Researcher: What are the two sequences under discussion?

Modeller: The target is a bacterial 5'-nucleotidase, possibly one domain of it. The binder is an 89-residue minibinder.
Target sequence: MPYPIEEKLVVGISSNALFDLRTEDEIFKNEGLEEYRKYQVDNKAIVLEKGVGFPFIKRFLNINKIYSKEQPVEVVLLSRNSPETGVRIFNSIREYDLDITRAAFMSGGSAVNYIPAFNISLFLAMHEDDVKA
Starting binder sequence: LLYFVPIANPNTTYELEESDEGSLDDEDVVTAVAEIGDVEQTITMKFDNVKIKDGILHLPMRLVVVLKDKKTGEKKTKTYTLRFTQRIN

Here is the predicted structure of the unmutated complex.
């Protein structure tokens, strides 16, 4: 590879900001991990609903369409969700035709270790806990 | 609520200005609404003169954040001007 991809403005977004995961979060909270996993597997083919952060991500990615040669922006997904949810997240990214090619699944951990690793310059998150790290 | 968190790193710098007043024109804006309890957050964003010059991306953006208490109707408005400079070569 002649050029590293880290020479882009990197916008990170949490999965629950990109997609509306409130139903799934309620299942986890009210019914526990096993019922949550079952729900996500049973619904893996169903595209996730757009979250609050979705239109902002589309706008950032639109810069790459305007500057199609340079491709100056990259969007990276940071998710606290389990690998089972990751399948739905990637399927939904594909169905919405989002140019998001890198992701980290933190398994309930903090984003603090991944922000420097991805050179994230702007992070969009729904939870204050994701910000405080 | 949706949070925008700018982060400096070796390839990116930013300037941030904050004001209690402001609004954005309707043209070329993106708006989203988030809610938690009785608080409604409306975020409106606009990119200004985005350009690439001499291998450097200049991305100025403005955010207007309105927090509304749905019970009282009280609103608090903050306007953020955030200018990123990113080396891309």
């Amino acid at each position: 590879m002649p050029y590293p991809i880290e020479e882009k403005l990197v916008v990170g977004i949490s999965s629950n900001a990109l997609f509306d995961l409130r139903t799934e979060d309620e299942i986890f909270k009210n019914e526990g991990l096993e019922e949550y996993r079952k729900y996500q597997v049973d619904n893996k083919a169903i595209v996730l609903e757009k979250g609050v952060g979705f239109p902002f991500i589309k706008r950032f990615l639109n810069i790459n369409k305007i500057y199609s040669k340079e491709q100056p922006v990259e969007v990276v997904l940071l998710s606290r969700n389990s690998p089972e949810t990751g399948v739905r997240i990637f399927n939904s990214i594909r169905e919405y035709d989002l140019d998001i090619t890198r992701a980290a699944f933190m398994s309930g951990g903090s984003a603090v270790n991944y922000i420097p690793a991805f050179n994230i310059s702007l992070f969009l998150a729904m939870h204050e806990d994701d910000v405080k790290a | 609520l949706l949070y925008f968190v700018p982060i400096a790193n070796p390839n990116t710098t930013y300037e941030l200005e904050e004001s209690d007043e402001g609004s954005l024109d309707d043209e070329d804006v993106v708006t989203a609404v988030a809610e938690i309890g009785d608080v409604e957050q409306t975020i409106t964003m606009k990119f200004d003169n985005v350009k690439i010059k001499d291998g450097i991306l200049h991305l100025p953006m403005r955010l207007v954040v309105v927090l509304k208490d749905k019970k009282t109707g009280e609103k608090k408005t903050k306007t953020y001007t955030l200018r990123f400079t990113q080396r891309i070569n």

Researcher: Where does the binder sit, and what do the comparisons rest on?

Modeller: Strand 1 of the binder lines up with the target strand running through Leu122, Phe123, Leu124 and Ala125. Other binder strands cover a target helix carrying Phe56, Arg59, Phe60 and Ile63, and the binder's far end reaches Tyr67, Glu70 and Pro72. Structures and outcomes alike are computed, not measured: every effect described here is read from how a structure prediction model scores the interface. Each mutant is compared with the template, meaning the best design so far.

Researcher: Start with alanine in place of Ile7 and methionine in place of Phe84. What happens?

Modeller: The mutant ranks level with the template, which stays as it is. Binder Ile7, in a loop, touches target Ile115, Ile120 and Ser121; Ala7 loses Ile115 but keeps the backbone hydrogen bond to Ser121. Met84, on strand 7, still reaches Leu9 and Leu122 but not Ser121. Perhaps enough greasy contact survives both swaps.

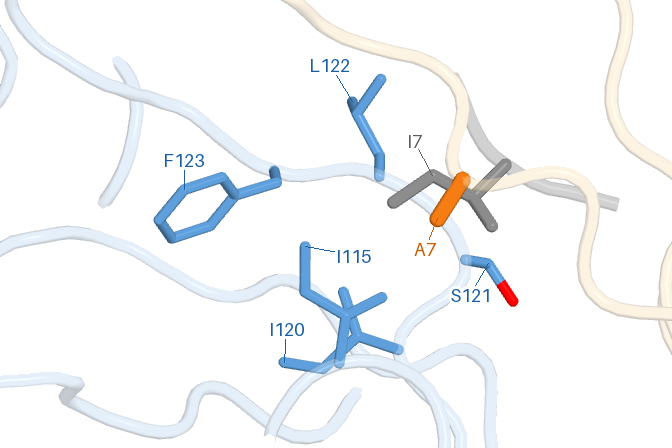
Alanine (orange) in place of the binder's Ile7 (gray), near target residues Ile115, Ser121 and Phe123 (blue). The close-ups each come from a single predicted structure, whose polar contacts are dashed; the description keeps to bonds found in a majority of the models.

Researcher: Next, isoleucine in place of Leu1 and arginine in place of Leu59?

Modeller: This mutant is far less likely to bind, by the model, so neither swap is kept. Leu59, on strand 6, rests against the target's Ile63. Arg59 in the binder turns to Leu9 and Pro72 instead, with a side-chain hydrogen bond to the backbone of Pro72, while neighbouring Ile52 and Leu57 lose contacts. Residue 1 has only marginal contact either way. A likely reason is that a charged side chain fits poorly in a greasy patch.

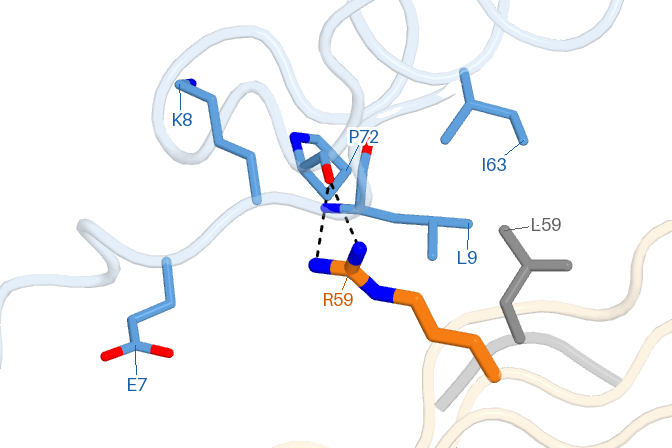
Arginine in place of the binder's Leu59, near target residues Leu9, Ile63 and Pro72.

Researcher: And arginine in place of Thr12, with threonine in place of Met61?

Modeller: No real change in rank, and the template stands. Thr12, on strand 2, hydrogen-bonds to the target's Ser121. Arg12 keeps that bond and adds one to the backbone of Asn119, but nearby Asn9 loses its own bonds to both residues. On strand 6, Thr61 gives up Met61's contact with Phe60. The gains and losses may roughly cancel.

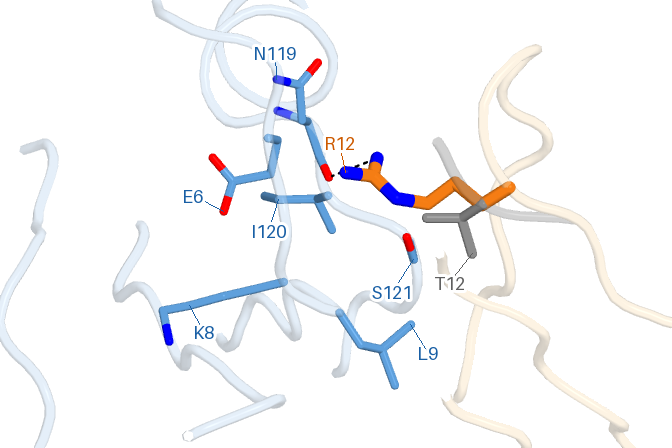
Arginine in place of the binder's Thr12, near target residues Asn119, Ile120 and Ser121.

Researcher: What about tyrosine in place of Leu2 and asparagine in place of Asp28?

Modeller: The mutant is about as likely to bind as the template, by the model, and is not carried forward. Leu2 lies in the opening loop against Val52, Phe56, Leu124 and Met126. Tyr2 covers those and also reaches Ala17, Gly53 and Ala125, yet the wider contact brings no predicted gain. Asn28 keeps the hydrogen bond from its backbone to Arg59, which doesn't depend on the side chain.

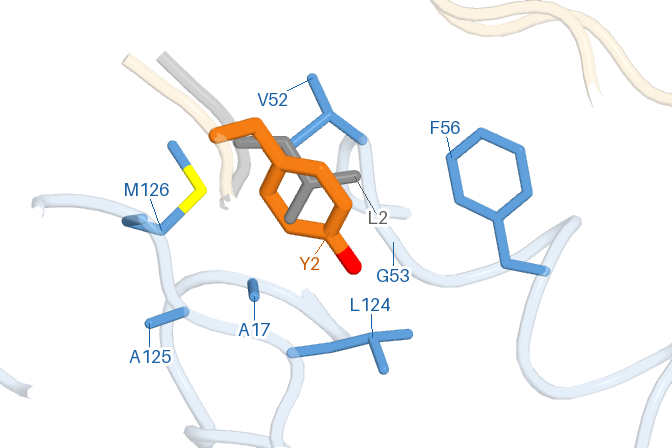
Tyrosine in place of the binder's Leu2, near target residues Val52, Phe56, Leu124 and Met126.

Researcher: Take serine in place of Phe4 and asparagine in place of Ala32.

Modeller: The modelled interface deteriorates, and both swaps are dropped. Phe4, on strand 1, packs against Phe56, Leu122 and Leu124, whereas Ser4 makes only fleeting contact. Asn32, on strand 3, still touches Val52 and Phe56 and gains a hydrogen bond to the backbone of Val52. Losing a large greasy side chain at position 4 is a plausible cause, though the two swaps aren't separated.

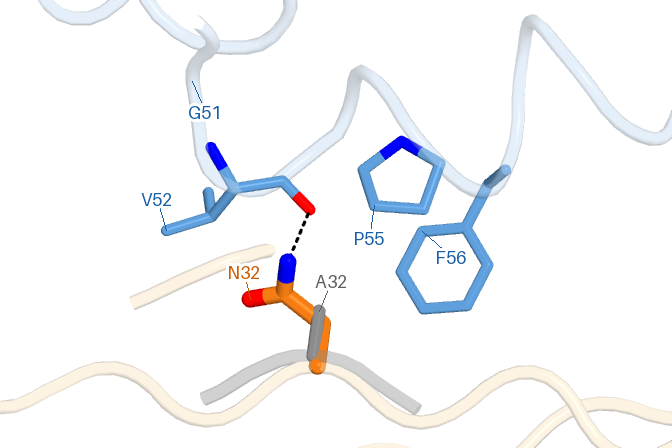
Asparagine in place of the binder's Ala32, near target residues Gly51, Val52, Pro55 and Phe56.

Researcher: Now alanine in place of Val5 and valine in place of Ile88?

Modeller: The two designs rank alike, so the template is unchanged. Val5, on strand 1, pairs through its backbone with Phe123 and leans on Val131; Ala5 does both as well. Val88, in the closing loop, trades contact with Glu70 for contact with Pro72. Side-chain bulk at position 5 seems to matter little here.

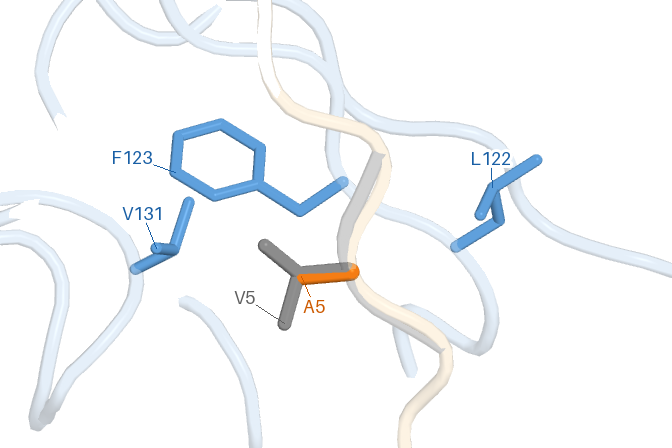
Alanine in place of the binder's Val5, near target residues Leu122, Phe123 and Val131.

Researcher: How about phenylalanine in place of Val50, together with valine in place of Leu82?

Modeller: It is predicted to bind about as tightly as the template, which remains the reference. Val50, in a loop, offers a backbone hydrogen bond to Tyr67. Phe50 loses that bond but packs on Ile63, Ile66 and Tyr67, while the backbone of Ile52 now bonds to Tyr67. Leu82, on strand 7, has little contact to lose. One kind of contact may be standing in for another.

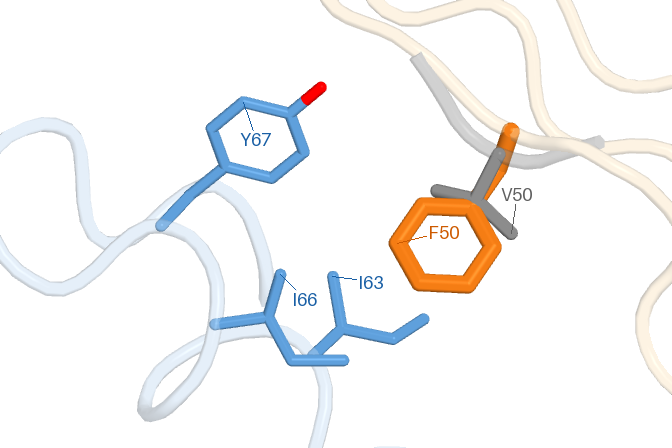
Phenylalanine in place of the binder's Val50, near target residues Ile63, Ile66 and Tyr67.

Researcher: Consider valine in place of Leu1 and phenylalanine in place of Leu59.

Modeller: The mutant holds the same rank, and nothing is carried forward. Phe59 keeps Leu59's contact with Ile63 and adds Leu9 and Phe60, while Val1 stays at the margin as Leu1 does. Position 59 apparently tolerates a larger greasy side chain, but the extra contact earns nothing in the prediction.

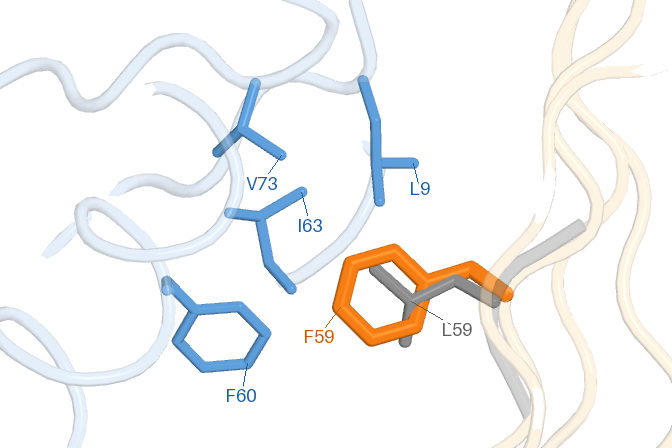
Phenylalanine in place of the binder's Leu59, near target residues Leu9, Phe60, Ile63 and Val73.

Researcher: And leucine in place of Phe4, with isoleucine in place of Leu59?

Modeller: The prediction barely moves, and the template stays. Leu4 holds on to Leu124 but loses Phe56 and Leu122; Ile59 still packs on Ile63. Elsewhere, Asp28 gains a salt bridge with Arg59, while Leu2, Met45 and Leu57 each lose a contact. Both swaps keep the side chains greasy, which may be why little changes.

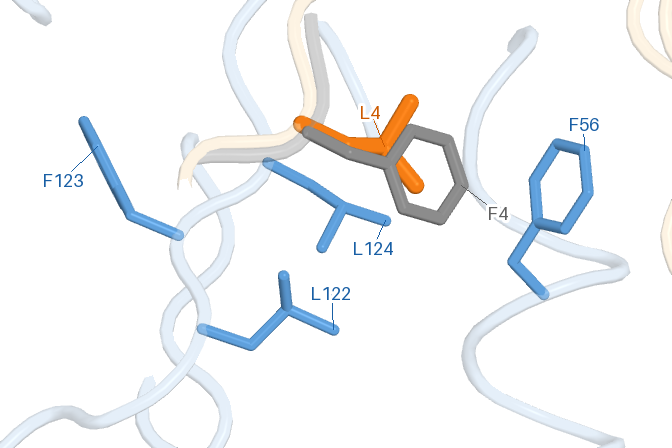
Leucine in place of the binder's Phe4, near target residues Phe56, Leu122 and Leu124.

Researcher: What do lysine in place of Val5 and threonine in place of Val29 do?

Modeller: This mutant ranks higher than the template and becomes the new one, carrying Lys5 and Thr29. Lys5 keeps the backbone pairing with Phe123 but loses Val5's packing on Val131. Residue 29, in a loop, only grazes Arg59 before and after. The contacts don't explain the gain, and the swaps aren't tested apart.

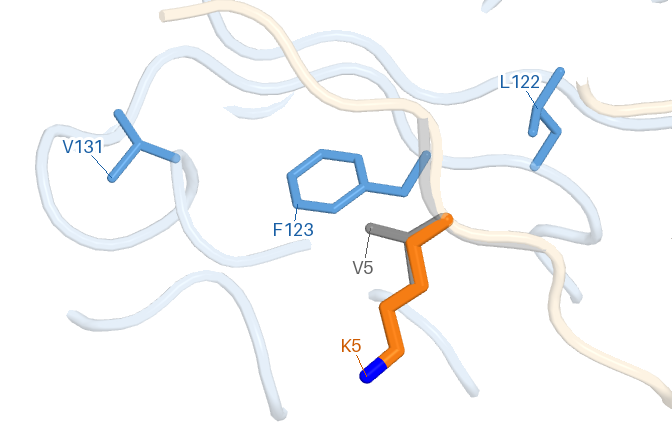
Lysine in place of the binder's Val5, near target residues Leu122, Phe123 and Val131.

Researcher: On that template, try valine in place of Ile7, aspartate in place of Val30 and glutamate in place of Lys68.

Modeller: The modelled interface improves, and all three swaps join the template. Val7 keeps Ile115, Ser121 and the backbone pairing, but not Ile120. Asp30, on strand 3, still packs on Pro55 and Phe56 and forms a salt bridge with Arg59, where Val30 could only pack. Asp28 gains a salt bridge with Arg59 too, and Lys5 now reaches Ile115 and bonds to the backbone of Val131. Residue 68 has no steady target contact. Opposite charges beside Arg59 may help, but the trio can't be divided.

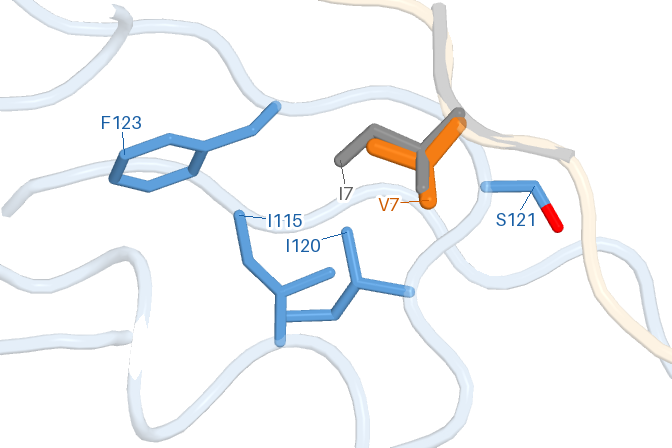
Valine in place of the binder's Ile7, near target residues Ile115, Ile120 and Ser121.

Researcher: Next, glycine in place of Ala32 and lysine in place of Ile36?

Modeller: The mutant ranks on a par with the template, so Ala32 and Ile36 remain. Gly32 only grazes the target, where Ala32 packs on Val52 and Phe56. Residue 36, also on strand 3, has no steady contact in either form. Small shifts elsewhere go both ways: Leu2 loses Phe56, for example, while Phe47 gains it.

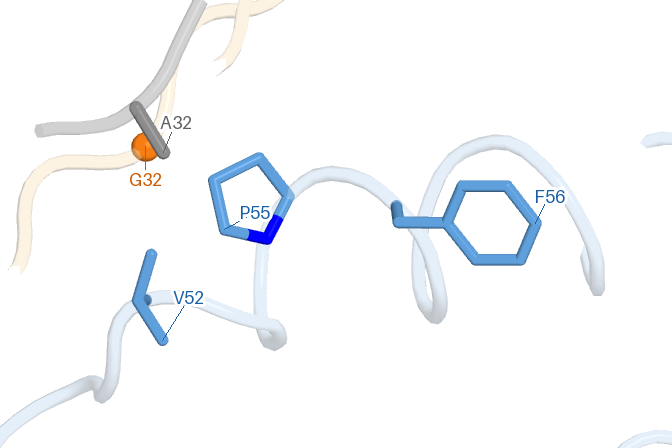
Glycine in place of the binder's Ala32, near target residues Val52, Pro55 and Phe56.

Researcher: Then leucine in place of Val7 and methionine in place of Leu59?

Modeller: This one is less likely to bind, by the model, and the template keeps Val7 and Leu59. Both new side chains gain a contact: Leu7 reaches Ile120, and Met59 reaches Leu9. Yet Lys5 loses Ile115 and its hydrogen bond to the backbone of Val131. Perhaps the larger residue 7 disturbs Lys5, though Met59 could share the blame.

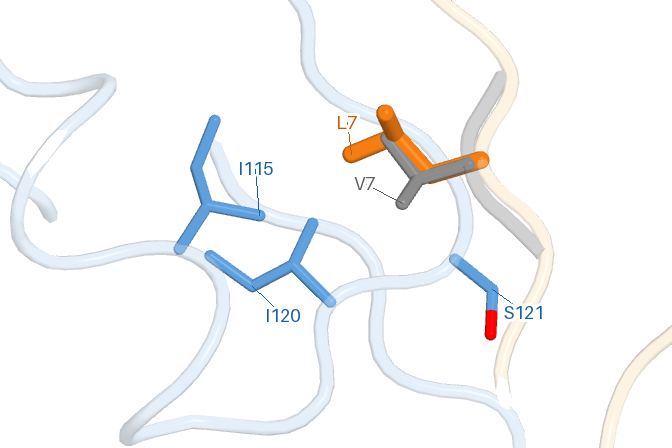
Leucine in place of the binder's Val7, near target residues Ile115, Ile120 and Ser121.

Researcher: What of glycine in place of Ala32 with threonine in place of Arg62?

Modeller: It is predicted to bind more tightly, and the template now carries Gly32 and Thr62. Gly32 merely skims Val52 and Phe56, and residue 62, on strand 6, has no steady target contact before or after. The contacts therefore don't account for the gain. Gly32 also appears beside Lys36 without any benefit, so it can't be given the credit alone.

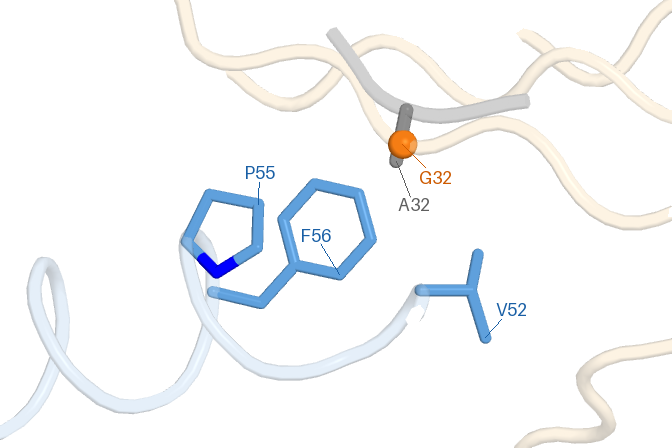
Glycine in place of the binder's Ala32, near target residues Val52, Pro55 and Phe56, here paired with threonine at position 62.

Researcher: Now phenylalanine in place of Val7, tyrosine in place of Phe47 and threonine in place of Val64.

Modeller: The mutant ranks lower, and none of the three is kept. Phe7 keeps Val7's contacts, but Lys5 loses its bond to the backbone of Val131 and Asn9 its bond to Ser121. On strand 4, Tyr47 still meets Arg59 and Phe60 but not Ile63. Residue 64 has no steady contact. Adding a polar group at position 47 may cost some greasy packing, but Phe7 may matter as well.

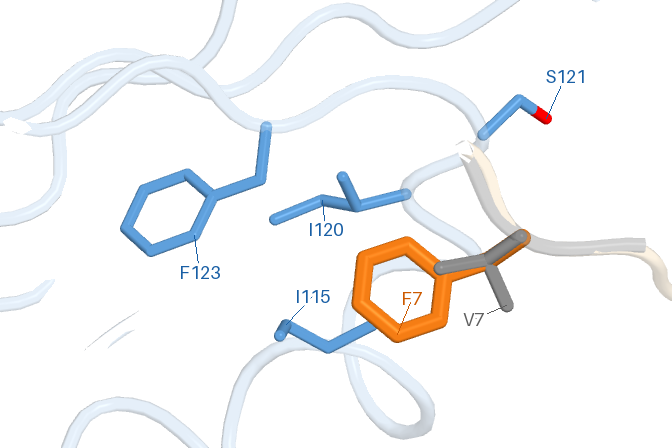
Phenylalanine in place of the binder's Val7, near target residues Ile115, Ile120, Ser121 and Phe123.

Researcher: Look at lysine in place of Ile36 and valine in place of Lys53.

Modeller: Nothing much shifts in the ranking, and the template is retained. Residue 36, on strand 3, and residue 53, on strand 5, both lie away from the target, with no steady contact before or after. That fits the flat result.

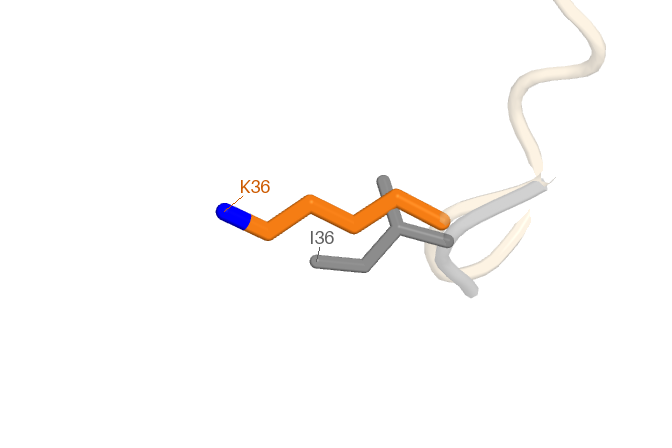
Lysine in place of the binder's Ile36, with no target residue close enough to be drawn.

Researcher: And lysine in place of Ser19, again with valine in place of Lys53?

Modeller: Again the mutant and the template are about equally likely to bind, by the model, and the template stays. Ser19, on strand 2, is another position without steady target contact, and Lys19 finds none either. A change of charge this far from the target seems to count for little.

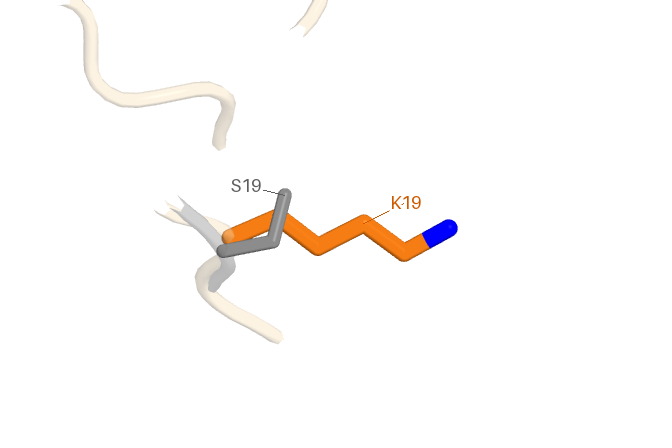
Lysine in place of the binder's Ser19, with no target residue close enough to be drawn.

Researcher: What follows from aspartate in place of Phe47 and lysine in place of Ile88?

Modeller: The mutant is predicted to bind far more weakly, so Phe47 and Ile88 stay. Asp47 gains a salt bridge with Arg59 but gives up Phe60 and Ile63. Lys88 loses Ile88's contacts with Glu70 and Pro72. The new charge pair probably can't repay the lost greasy packing, although the share due to each swap is unknown.

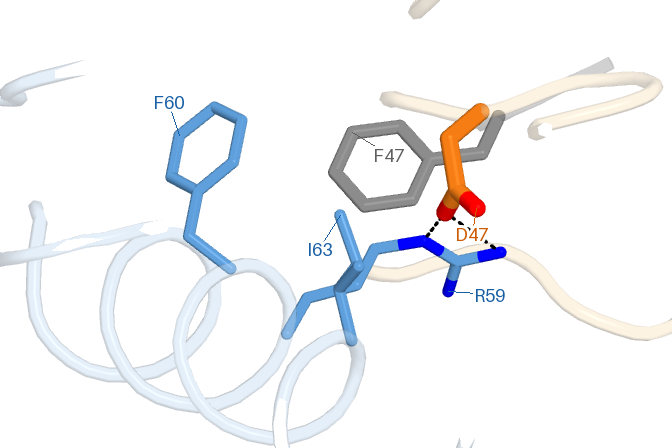
Aspartate in place of the binder's Phe47, near target residues Arg59, Phe60 and Ile63.

Researcher: And isoleucine in place of Thr12 with asparagine in place of Gly32?

Modeller: The modelled interface deteriorates sharply, and the template keeps Thr12 and Gly32. Ile12 packs on Leu9 and Ser121 but can't make Thr12's hydrogen bond to Ser121. Asn32 gains hydrogen bonds to the backbones of Gly51 and Val52, plus packing on Val52 and Pro55. Losing a polar partner for Ser121 may hurt, but Asn32 could be as much to blame.

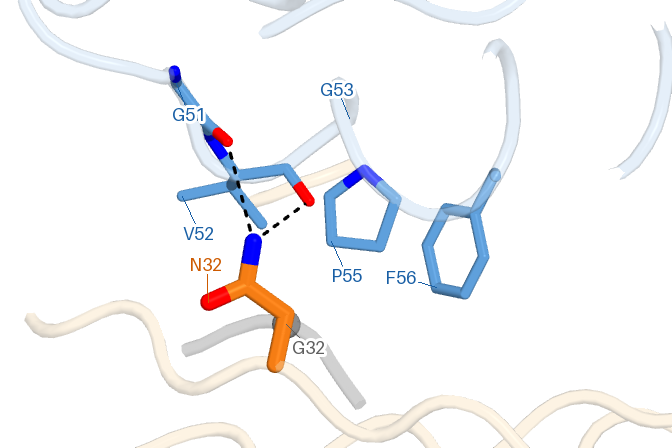
Asparagine in place of the binder's Gly32, near target residues Gly51, Val52, Pro55 and Phe56.

Researcher: Which design ends up best overall?

Modeller: The template with Lys5, Val7, Thr29, Asp30, Gly32, Thr62 and Glu68. It ranks far higher than the starting design, and its modelled interface is confident. Whether it really binds is unknown.
Best binder sequence: LLYFKPVANPNTTYELEESDEGSLDDEDTDTGVAEIGDVEQTITMKFDNVKIKDGILHLPMTLVVVLEDKKTGEKKTKTYTLRFTQRIN

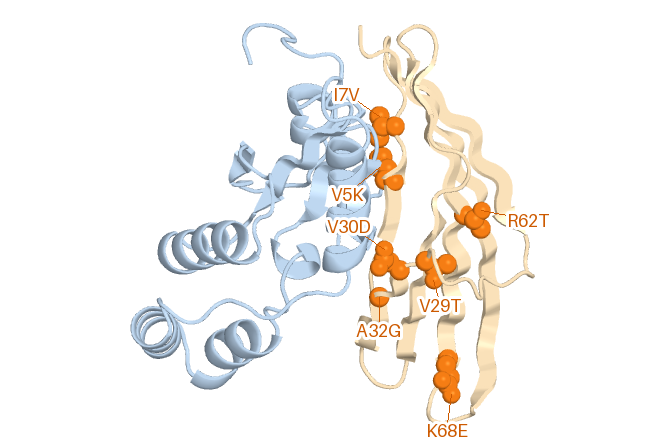
The whole complex, with the target in pale blue, the binder in pale orange and the side chains that differ from the start as orange spheres.

Researcher: So what does this target want from a binder?

Modeller: The predictions favor a strand whose backbone pairs with the target at Phe123, Ser121 and Ala125, through binder residues 5, 7 and 3. Position 5 accepts alanine, and lysine there is part of a better-ranked mutant. At position 7, valine belongs to a gain, while leucine and phenylalanine appear only in poorer mutants, always alongside other swaps.

Against the target's Phe56, Phe60, Ile63 and Leu124, the predictions favor greasy side chains at binder positions 2, 4, 47 and 59. Phenylalanine or leucine serves at 4, and leucine, isoleucine or phenylalanine at 59. Serine at 4, arginine at 59, and tyrosine or aspartate at 47 all occur in lower-ranked mutants.

Beside Arg59, an acidic residue at position 30 looks favorable, but the same charge at 47, where greasy contact is lost, does not. Near Ser121, a side chain that can hydrogen-bond seems to suit position 12: threonine and arginine hold their rank, and isoleucine sits in a much poorer mutant. Position 32 seems to want something small, since asparagine falls in both its mutants despite new hydrogen bonds. Positions 19, 36 and 53, away from the target, offer little leverage.

The broadest caution is that added contacts don't guarantee a better prediction. Most swaps here are tested in company, so these preferences are leads to separate one at a time.